Interviewer: A binder at this site has to meet charged groups and greasy side chains lying close together. The target is a type II toxin-antitoxin system MqsR family toxin from a Hydrogenedentes bacterium, possibly one domain of it.

Target sequence: MEKRRAHYDLARAKHLIRQGAFRVTTVALSCARRDFAITDARRIAEIVLTLSSTQLHKSMTTIADPRVWQDVYHGNVYGIDAYIKIQIANETTVIISFKELEHD

Starting nanobody: QVQLVESGGGLVQVGGSLRLSCVVSGSIGKDYILGWYRQAPGKRREMVADIGDSGFAIYAGSVKGRFTISRDNAKKTSYLQMNNVKPEDTGVYYCRLLDGRTYWGQGTQVTVSS

Structure prediction before any mutation:
Amino acid sequence: MEKRRAHYDLARAKHLIRQGAFRVTTVALSCARRDFAITDARRIAEIVLTLSSTQLHKSMTTIADPRVWQDVYHGNVYGIDAYIKIQIANETTVIISFKELEHD
Amino acid sequence: QVQLVESGGGLVQVGGSLRLSCVVSGSIGKDYILGWYRQAPGKRREMVADIGDSGFAIYAGSVKGRFTISRDNAKKTSYLQMNNVKPEDTGVYYCRLLDGRTYWGQGTQVTVSS
């Protein structure tokens, strides 16, 4: 399922990051290294802090569990358009995807 | 509109020191990342250092231990302290701001001479 509005409040997601309550998935770390030469999870979280709500692209449910929503932002990292996907789970901001935006 | 103005570039002797400044003007958010990039003649622009709002800094391997990035959030300014400079540090140094979007300064020349 998809919707054109955020499922999670971005201000709350950022607040959790500032409190240290964040996690970057292994896939997001690998893609960040591949696409942006970023190897540090703290820097990835700090880039999420730079996002604004107007950069929201969509929210979508996972294939594995249609009750779980993830918010997709289109950011700009070092001049490159970026696909950044986050969720809030267990009072923790989880950065699910962090990769170059594919232009189809 | 957001503008970035670099200053402090110039001629410096090998082994010497130089301090670059970048002042941000215009309307920006609270959480932004400031950085310094450089471009040597005939080469691609490369990252030198950047620093997040919390003060966490990342450096290129070629400058670790010699360069220090810092920021003064009240003045919206980033600084690059360049110590023990080498000929390979010669180039145009660009300030960069990431605030959901990427902004660049016009650059300041650093020339390392023997």
């Amino acid at each position: 399922m998809e919707k054109r509005r955020a499922h999670y409040d971005l201000a709350r997601a950022k607040h959790l990051i500032r409190q240290g309550a964040f996690r970057v998935t292994t896939v997001a770390l690998s893609c960040a290294r591949r696409d942006f030469a970023i190897t540090d999870a703290r820097r990835i979280a700090e880039i999420v802090l730079t996002l604004s709500s107007t950069q929201l692209h969509k929210s979508m449910t996972t294939i594995a569990d249609p009750r779980v929503w993830q918010d997709v932002y289109h950011g700009n990292v070092y001049g490159i358009d970026a696909y950044i996907k986050i969720q809030i789970a267990n009072e923790t901001t989880v950065i699910i995807s962090f990769k170059e935006l594919e232009h189809d | 509109q957001v503008q970035l103005v670099e200053s402090g570039g110039g001629l410096v002797q090998v082994g010497g020191s130089l301090r670059l400044s970048c002042v941000v003007s215009g309307s920006i958010g609270k959480d932004y990342i400031l950085g310094w990039y450089r471009q040597a003649p005939g080469k691609r622009r490369e990252m030198v250092a950047d620093i997040g709002d919390s003060g966490f800094a990342i450096y290129a391997g070629s400058v670790k231990g010699r360069f220090t990035i810092s920021r003064d959030n009240a003045k919206k300014t980033s600084y690059l302290q360049m110590n023990n400079v080498k000929p390979e540090d010669t180039g145009v140094y660009y300030c960069r701001l990431l605030d959901g979007r990427t902004y660049w300064g016009q650059g300041t020349q650093v020339t390392v001479s023997s």

What is the surface like?

Designer: The target's helices present R18, R42, R43, E46, I47 and T50, a strand carries N76 and V77, and loops supply D40 and Y78. Numbering runs sequentially along each chain, with no antibody scheme. Every structure and binding effect here is computed rather than measured.

Interviewer: Each step mutates the nanobody's best design so far. Say whether F56W+L98A+G100L raises predicted binding.

Designer: It doesn't; it lowers it. In CDR2, F56 lies against the target's D40 and R42. In CDR3, L98 touches target I47, and the G100 backbone hydrogen-bonds to T50 and Q55. The variant has no reliable pose, and no single mutation can be blamed.

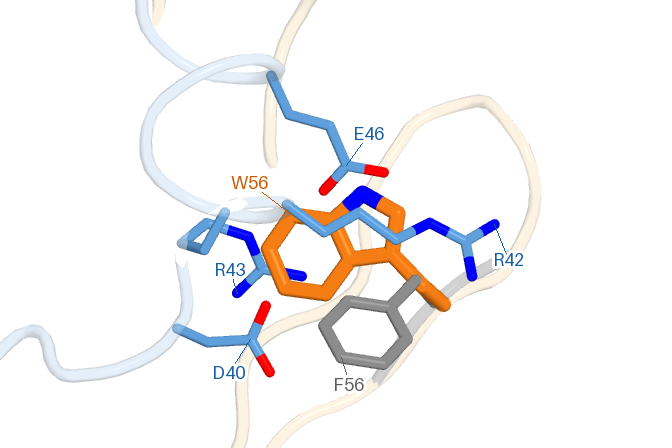
F56W near target D40, R42, R43 and E46, overlaid on the earlier pose, with the old side chain gray, the new orange and target residues blue. Throughout, dashed lines are the polar contacts of just the one model drawn; the text goes by what most predictions agree on, which may be fewer bonds.

Interviewer: Is Y32Q+F56E a predicted gain-of-affinity change?

Designer: No, it reduces predicted affinity. Y32 in CDR1 only grazes target T50, while F56E trades a ring for a negative charge near target D40. Repulsion is plausible, but the new contacts are uncertain.

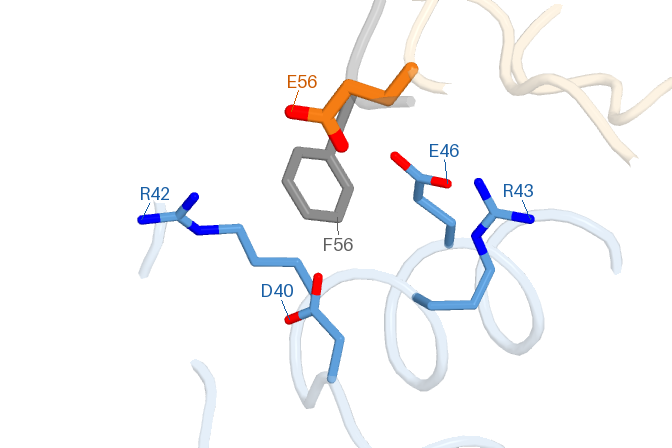
F56E with target D40, R42, R43 and E46.

Interviewer: Which direction does modelled binding move with S54N?

Designer: Downward. S54 in CDR2 hydrogen-bonds to the target's E46. Asparagine can also donate hydrogen bonds, and without a dependable pose the loss goes unexplained.

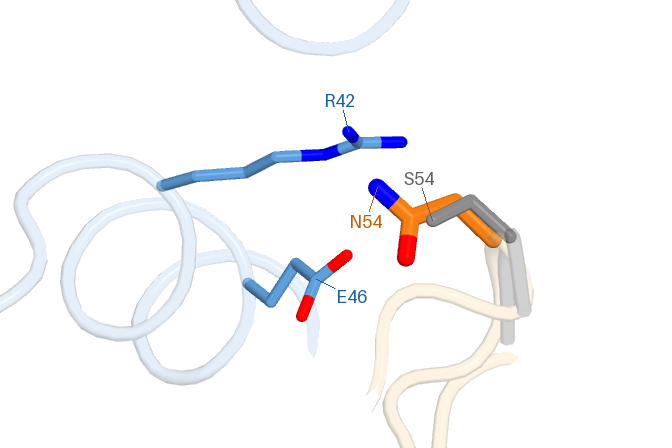
S54N overlaid on the earlier pose, beside target R42 and E46.

Interviewer: Say whether D31R+I58V raises computed binding.

Designer: It lowers it. D31 in CDR1 forms a salt bridge with target R18 and touches L49, while I58 in CDR2 rests on target D40 and R43. Reversing the charge probably costs that bridge, though the shorter valine may matter too. No clear pose emerges.

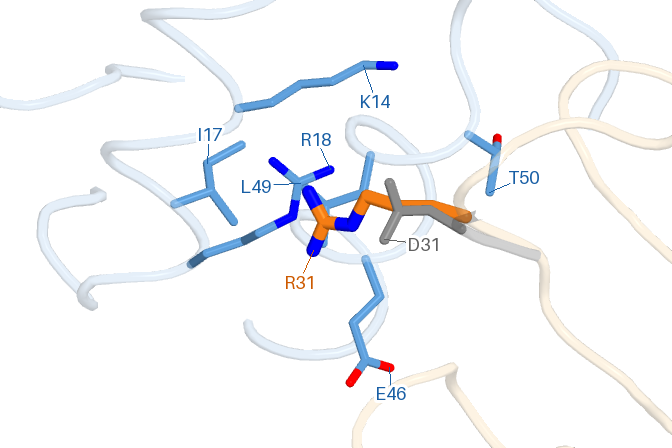
D31R overlaid on the earlier pose, near target R18 and L49.

Interviewer: Is I33V expected to gain affinity?

Designer: No, predicted affinity falls. I33 in CDR1 sits among the target's R43, E46, I47 and T50. Valine is one carbon smaller and may fill that space less well, although its placement is uncertain. The starting nanobody remains the best design so far.

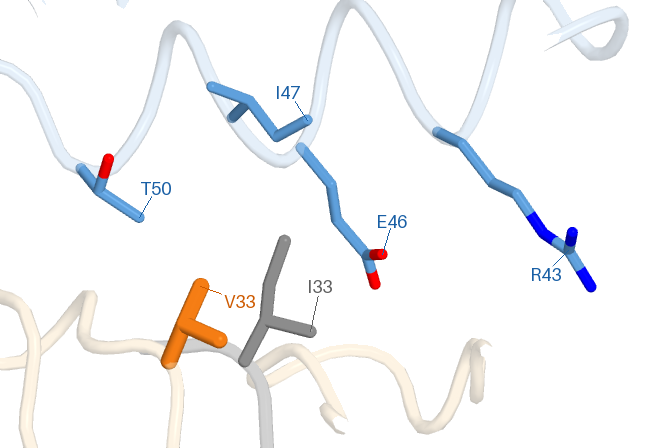
I33V among target R43, E46, I47 and T50.

Interviewer: Which way does predicted binding move with K30R+F56Y+D99S?

Designer: Upward, and all three are kept. Y56 retains the ring's contacts and the backbone hydrogen bond to target R43, adding a hydrogen bond to D40 and contact with E46. In CDR1, K30 had no steady partner, whereas R30 lies against target R18 despite their like charges. Position 99 in CDR3 just brushes target T50 either way, and L98 now touches T50. The tyrosine hydroxyl is an appealing explanation, but it isn't isolated.

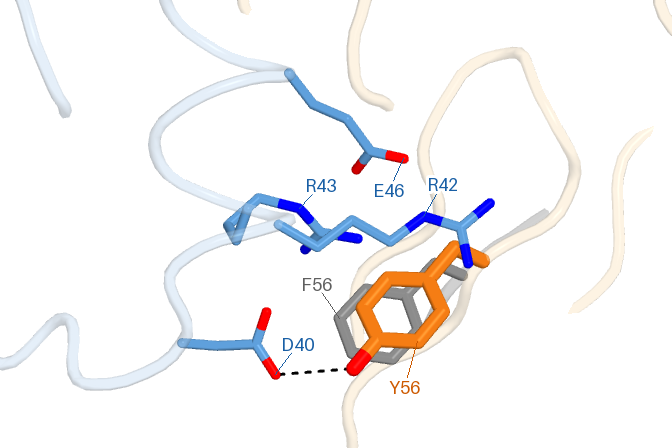
F56Y with target D40, R42, R43 and E46.

Interviewer: Say whether S54D+Y56R raises modelled binding.

Designer: It doesn't; it lowers it, and the nanobody docks differently. S54's hydrogen bonds to target R42 and E46 disappear, as do Y56's contacts around D40. Instead, D54 touches target T39, and the R56 backbone bonds to target R33. These charges apparently suit the original arrangement poorly.

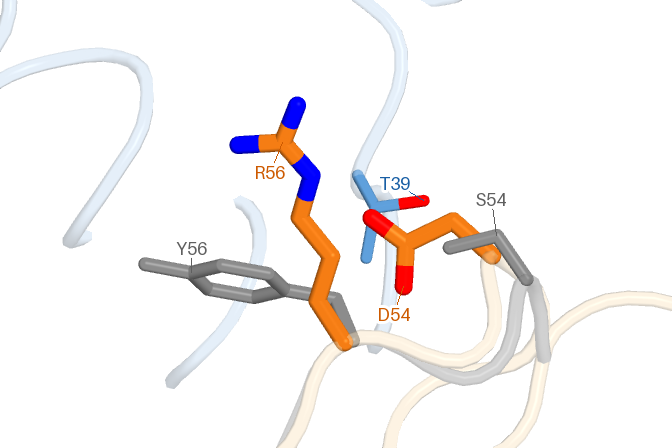
S54D+Y56R near target T39, with the old binder overlaid on the new pose.

Interviewer: Is R96L a predicted gain-of-affinity substitution?

Designer: Yes, predicted affinity improves greatly, and L96 is carried forward. This CDR3 position touches the target's Y78 both before and after. Leucine probably offers that ring a compact nonpolar partner without the cost of partly burying a charge. Nearby, the nanobody's T102 picks up a hydrogen bond to the target's N76 backbone and contact with G79.

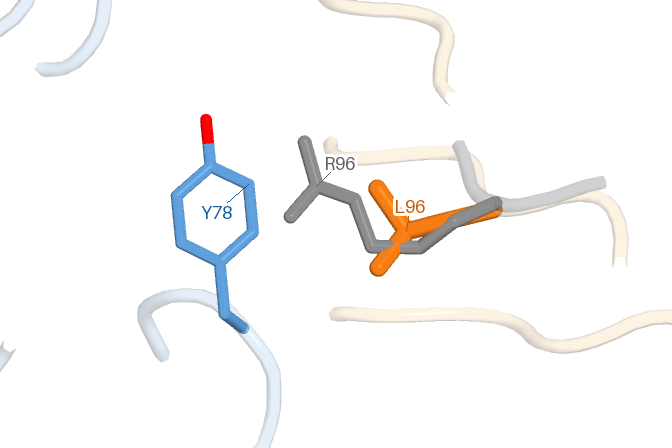
R96L beside target Y78.

Interviewer: Which direction does computed binding move with I33L+G52I+S54I?

Designer: Sharply downward, with no trustworthy pose. I33 was nestled against target E46, I47 and T50, G52 in CDR2 skimmed R43 and E46, and S54 bonded to R42 and E46. Added hydrophobic bulk may crowd this charged helix.

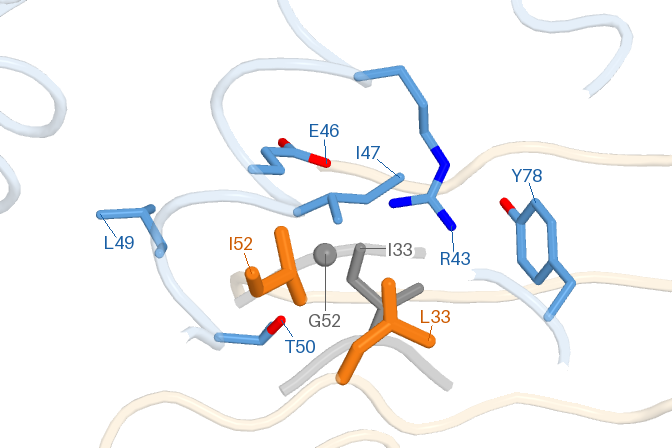
I33L+G52I near target R43, E46, I47 and T50.

Interviewer: Say whether I33N+G52K raises predicted binding.

Designer: It lowers it greatly. Asparagine replaces a hydrophobic partner for target I47 with a polar one, and lysine adds length and charge near target R43 where glycine had no side chain. Either could hurt, and the pose is too uncertain to tell.

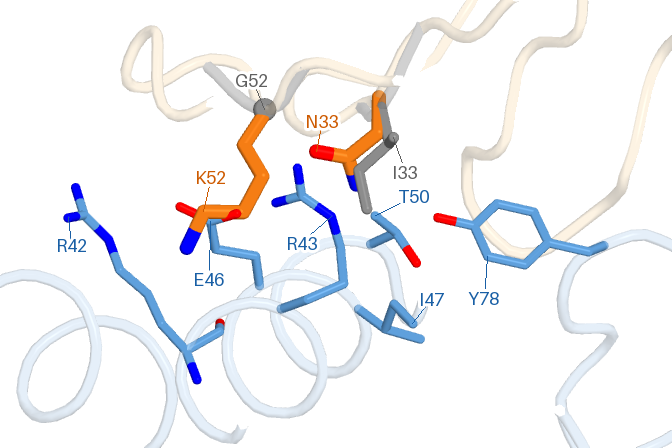
I33N+G52K overlaid on the earlier pose, near target R43, E46, I47 and T50.

Interviewer: Is D50Y+I51W+S54Y expected to gain affinity?

Designer: No, predicted affinity drops steeply. D50 in CDR2 makes a salt bridge with target R43 and a hydrogen bond to Y78, while I51 hardly reaches R43. The mutations remove that charge and S54's small hydroxyl side chain, and introduce three aromatic residues. Lost pairing and crowding are both plausible, but no settled pose distinguishes them.

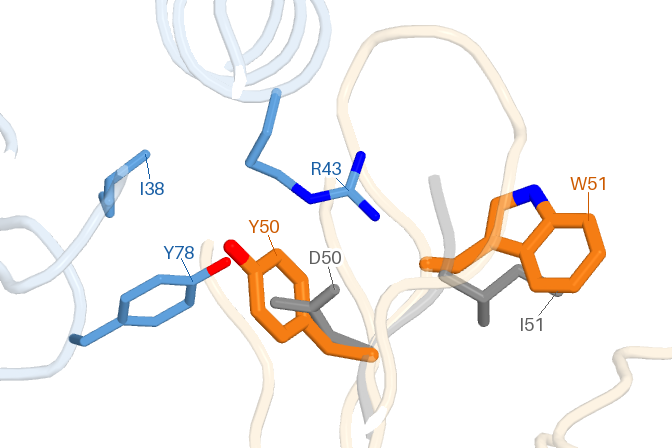
D50Y+I51W overlaid on the earlier pose, near target I38, R43 and Y78.

Interviewer: Which way does modelled binding move with G29S+S54K?

Designer: Upward, making this the best design so far. In CDR1, G29 had no steady contact, but S29 touches target T50. K54 gives up serine's hydrogen bonds and only grazes target R42, so those bonds seem dispensable here. The nanobody's I33 and L98 lose contact with T50, while L98 gains target V77 and G100 gains backbone bonds to T50 and N76. The benefit may come from that resettling, and neither mutation earns sole credit.

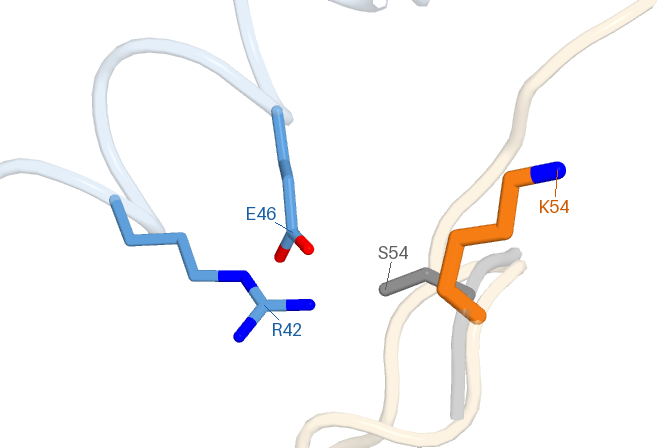
S54K beside target R42 and E46.

Interviewer: Say whether S29G+Y56F+G100Q raises computed binding.

Designer: It lowers it substantially. Position 29 loses target T50, and position 56 keeps its packing but loses the hydrogen bond to target D40. Q100 touches target S52 and Q55 and keeps a backbone bond to Q55, but glycine's bonds to T50 and N76 vanish. S99 gains a backbone bond to T50, while T102 rearranges its bonding to N76 and loses its packing on G79. Glycine may be what lets CDR3 approach so closely, though the two reversions could contribute.

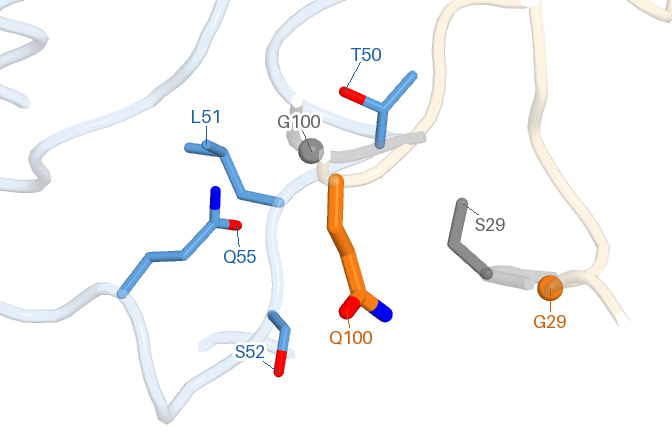
G100Q+S29G near target T50, L51, S52 and Q55.

Interviewer: Is L98W+G100A a predicted gain-of-affinity change?

Designer: No, it greatly reduces predicted affinity. L98 fits against target I47, V77 and Y78, and G100 bonds to T50, Q55 and N76 through its backbone. Both replacements add bulk where room is probably scarce, and no convincing pose remains.

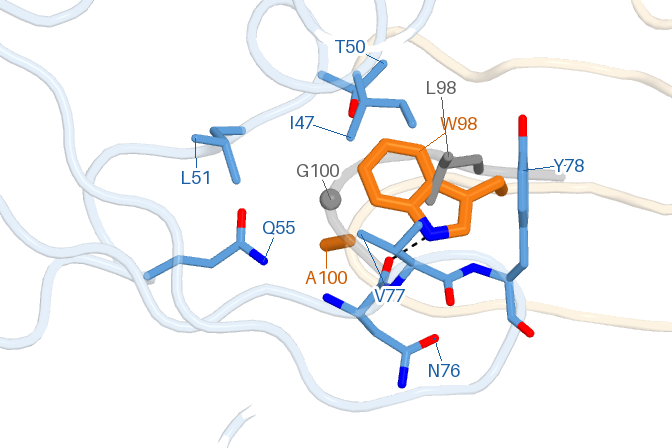
L98W+G100A near target I47, T50, Q55, N76, V77 and Y78.

Interviewer: Which direction does expected binding move with T102P?

Designer: Far downward. T102 in CDR3 hydrogen-bonds to the target backbone at N76, Y78 and G79, and to the N76 side chain. Proline has no hydroxyl and stiffens the loop, so it likely dismantles this network, although its own contacts are unresolved.

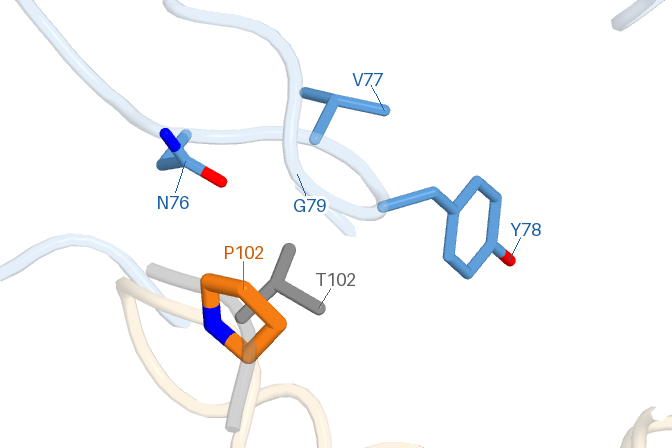
T102P beside target N76, V77, Y78 and G79.

Interviewer: Say whether L96Y raises predicted binding.

Designer: It doesn't; it lowers it. Tyrosine still touches target Y78, but T102 loses its packing on target G79. R30 moves from target R18 to S52, and I33 gains target R43. The larger, more polar ring seems to shift the interface, so leucine stays.

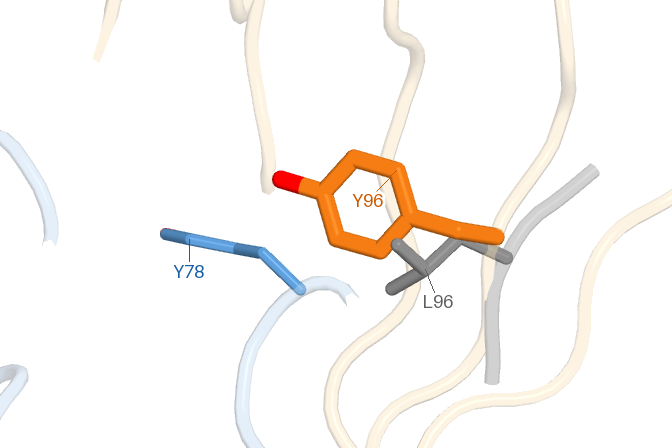
L96Y beside target Y78.

Interviewer: Which design comes out best overall?

Designer: The one carrying G29S+K30R+S54K+F56Y+R96L+D99S. It is predicted to bind far better than the start, with a confidently modelled interface.

Final nanobody: QVQLVESGGGLVQVGGSLRLSCVVSGSISRDYILGWYRQAPGKRREMVADIGDKGYAIYAGSVKGRFTISRDNAKKTSYLQMNNVKPEDTGVYYCLLLSGRTYWGQGTQVTVSS

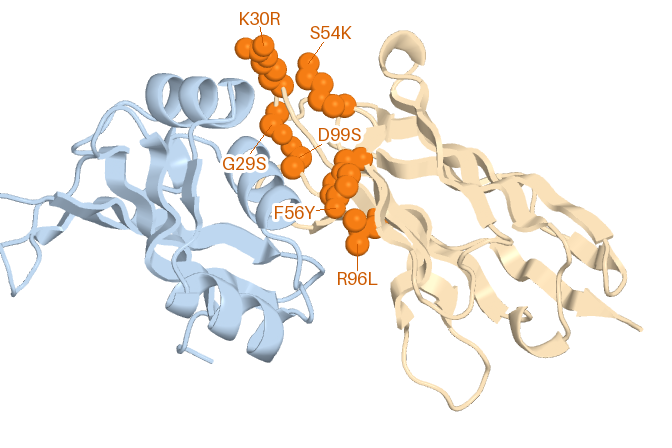
The whole final complex, with the target pale blue, the nanobody pale orange and side chains that differ from the start as orange spheres.

Interviewer: What does this target want from a binder?

Designer: The predictions favor compact hydrophobic side chains at the center: the nanobody's L96 on target Y78, L98 on I47, V77 and Y78, and I33 on E46 and I47. Around them, they favor acidic D31 and D50 opposite target R18 and R43, and Y56 and I58 by target D40, with the tyrosine supplying a hydrogen bond. In CDR3, G100 and T102 provide close hydrogen bonding to the target's backbone.

Single mutations argue against arginine or tyrosine at nanobody position 96, valine at 33, asparagine at 54 and proline at 102. Combined mutations suggest, less firmly, avoiding added bulk at 52, 98 and 100, a charge at 56, and loss of the acid at 31 or 50.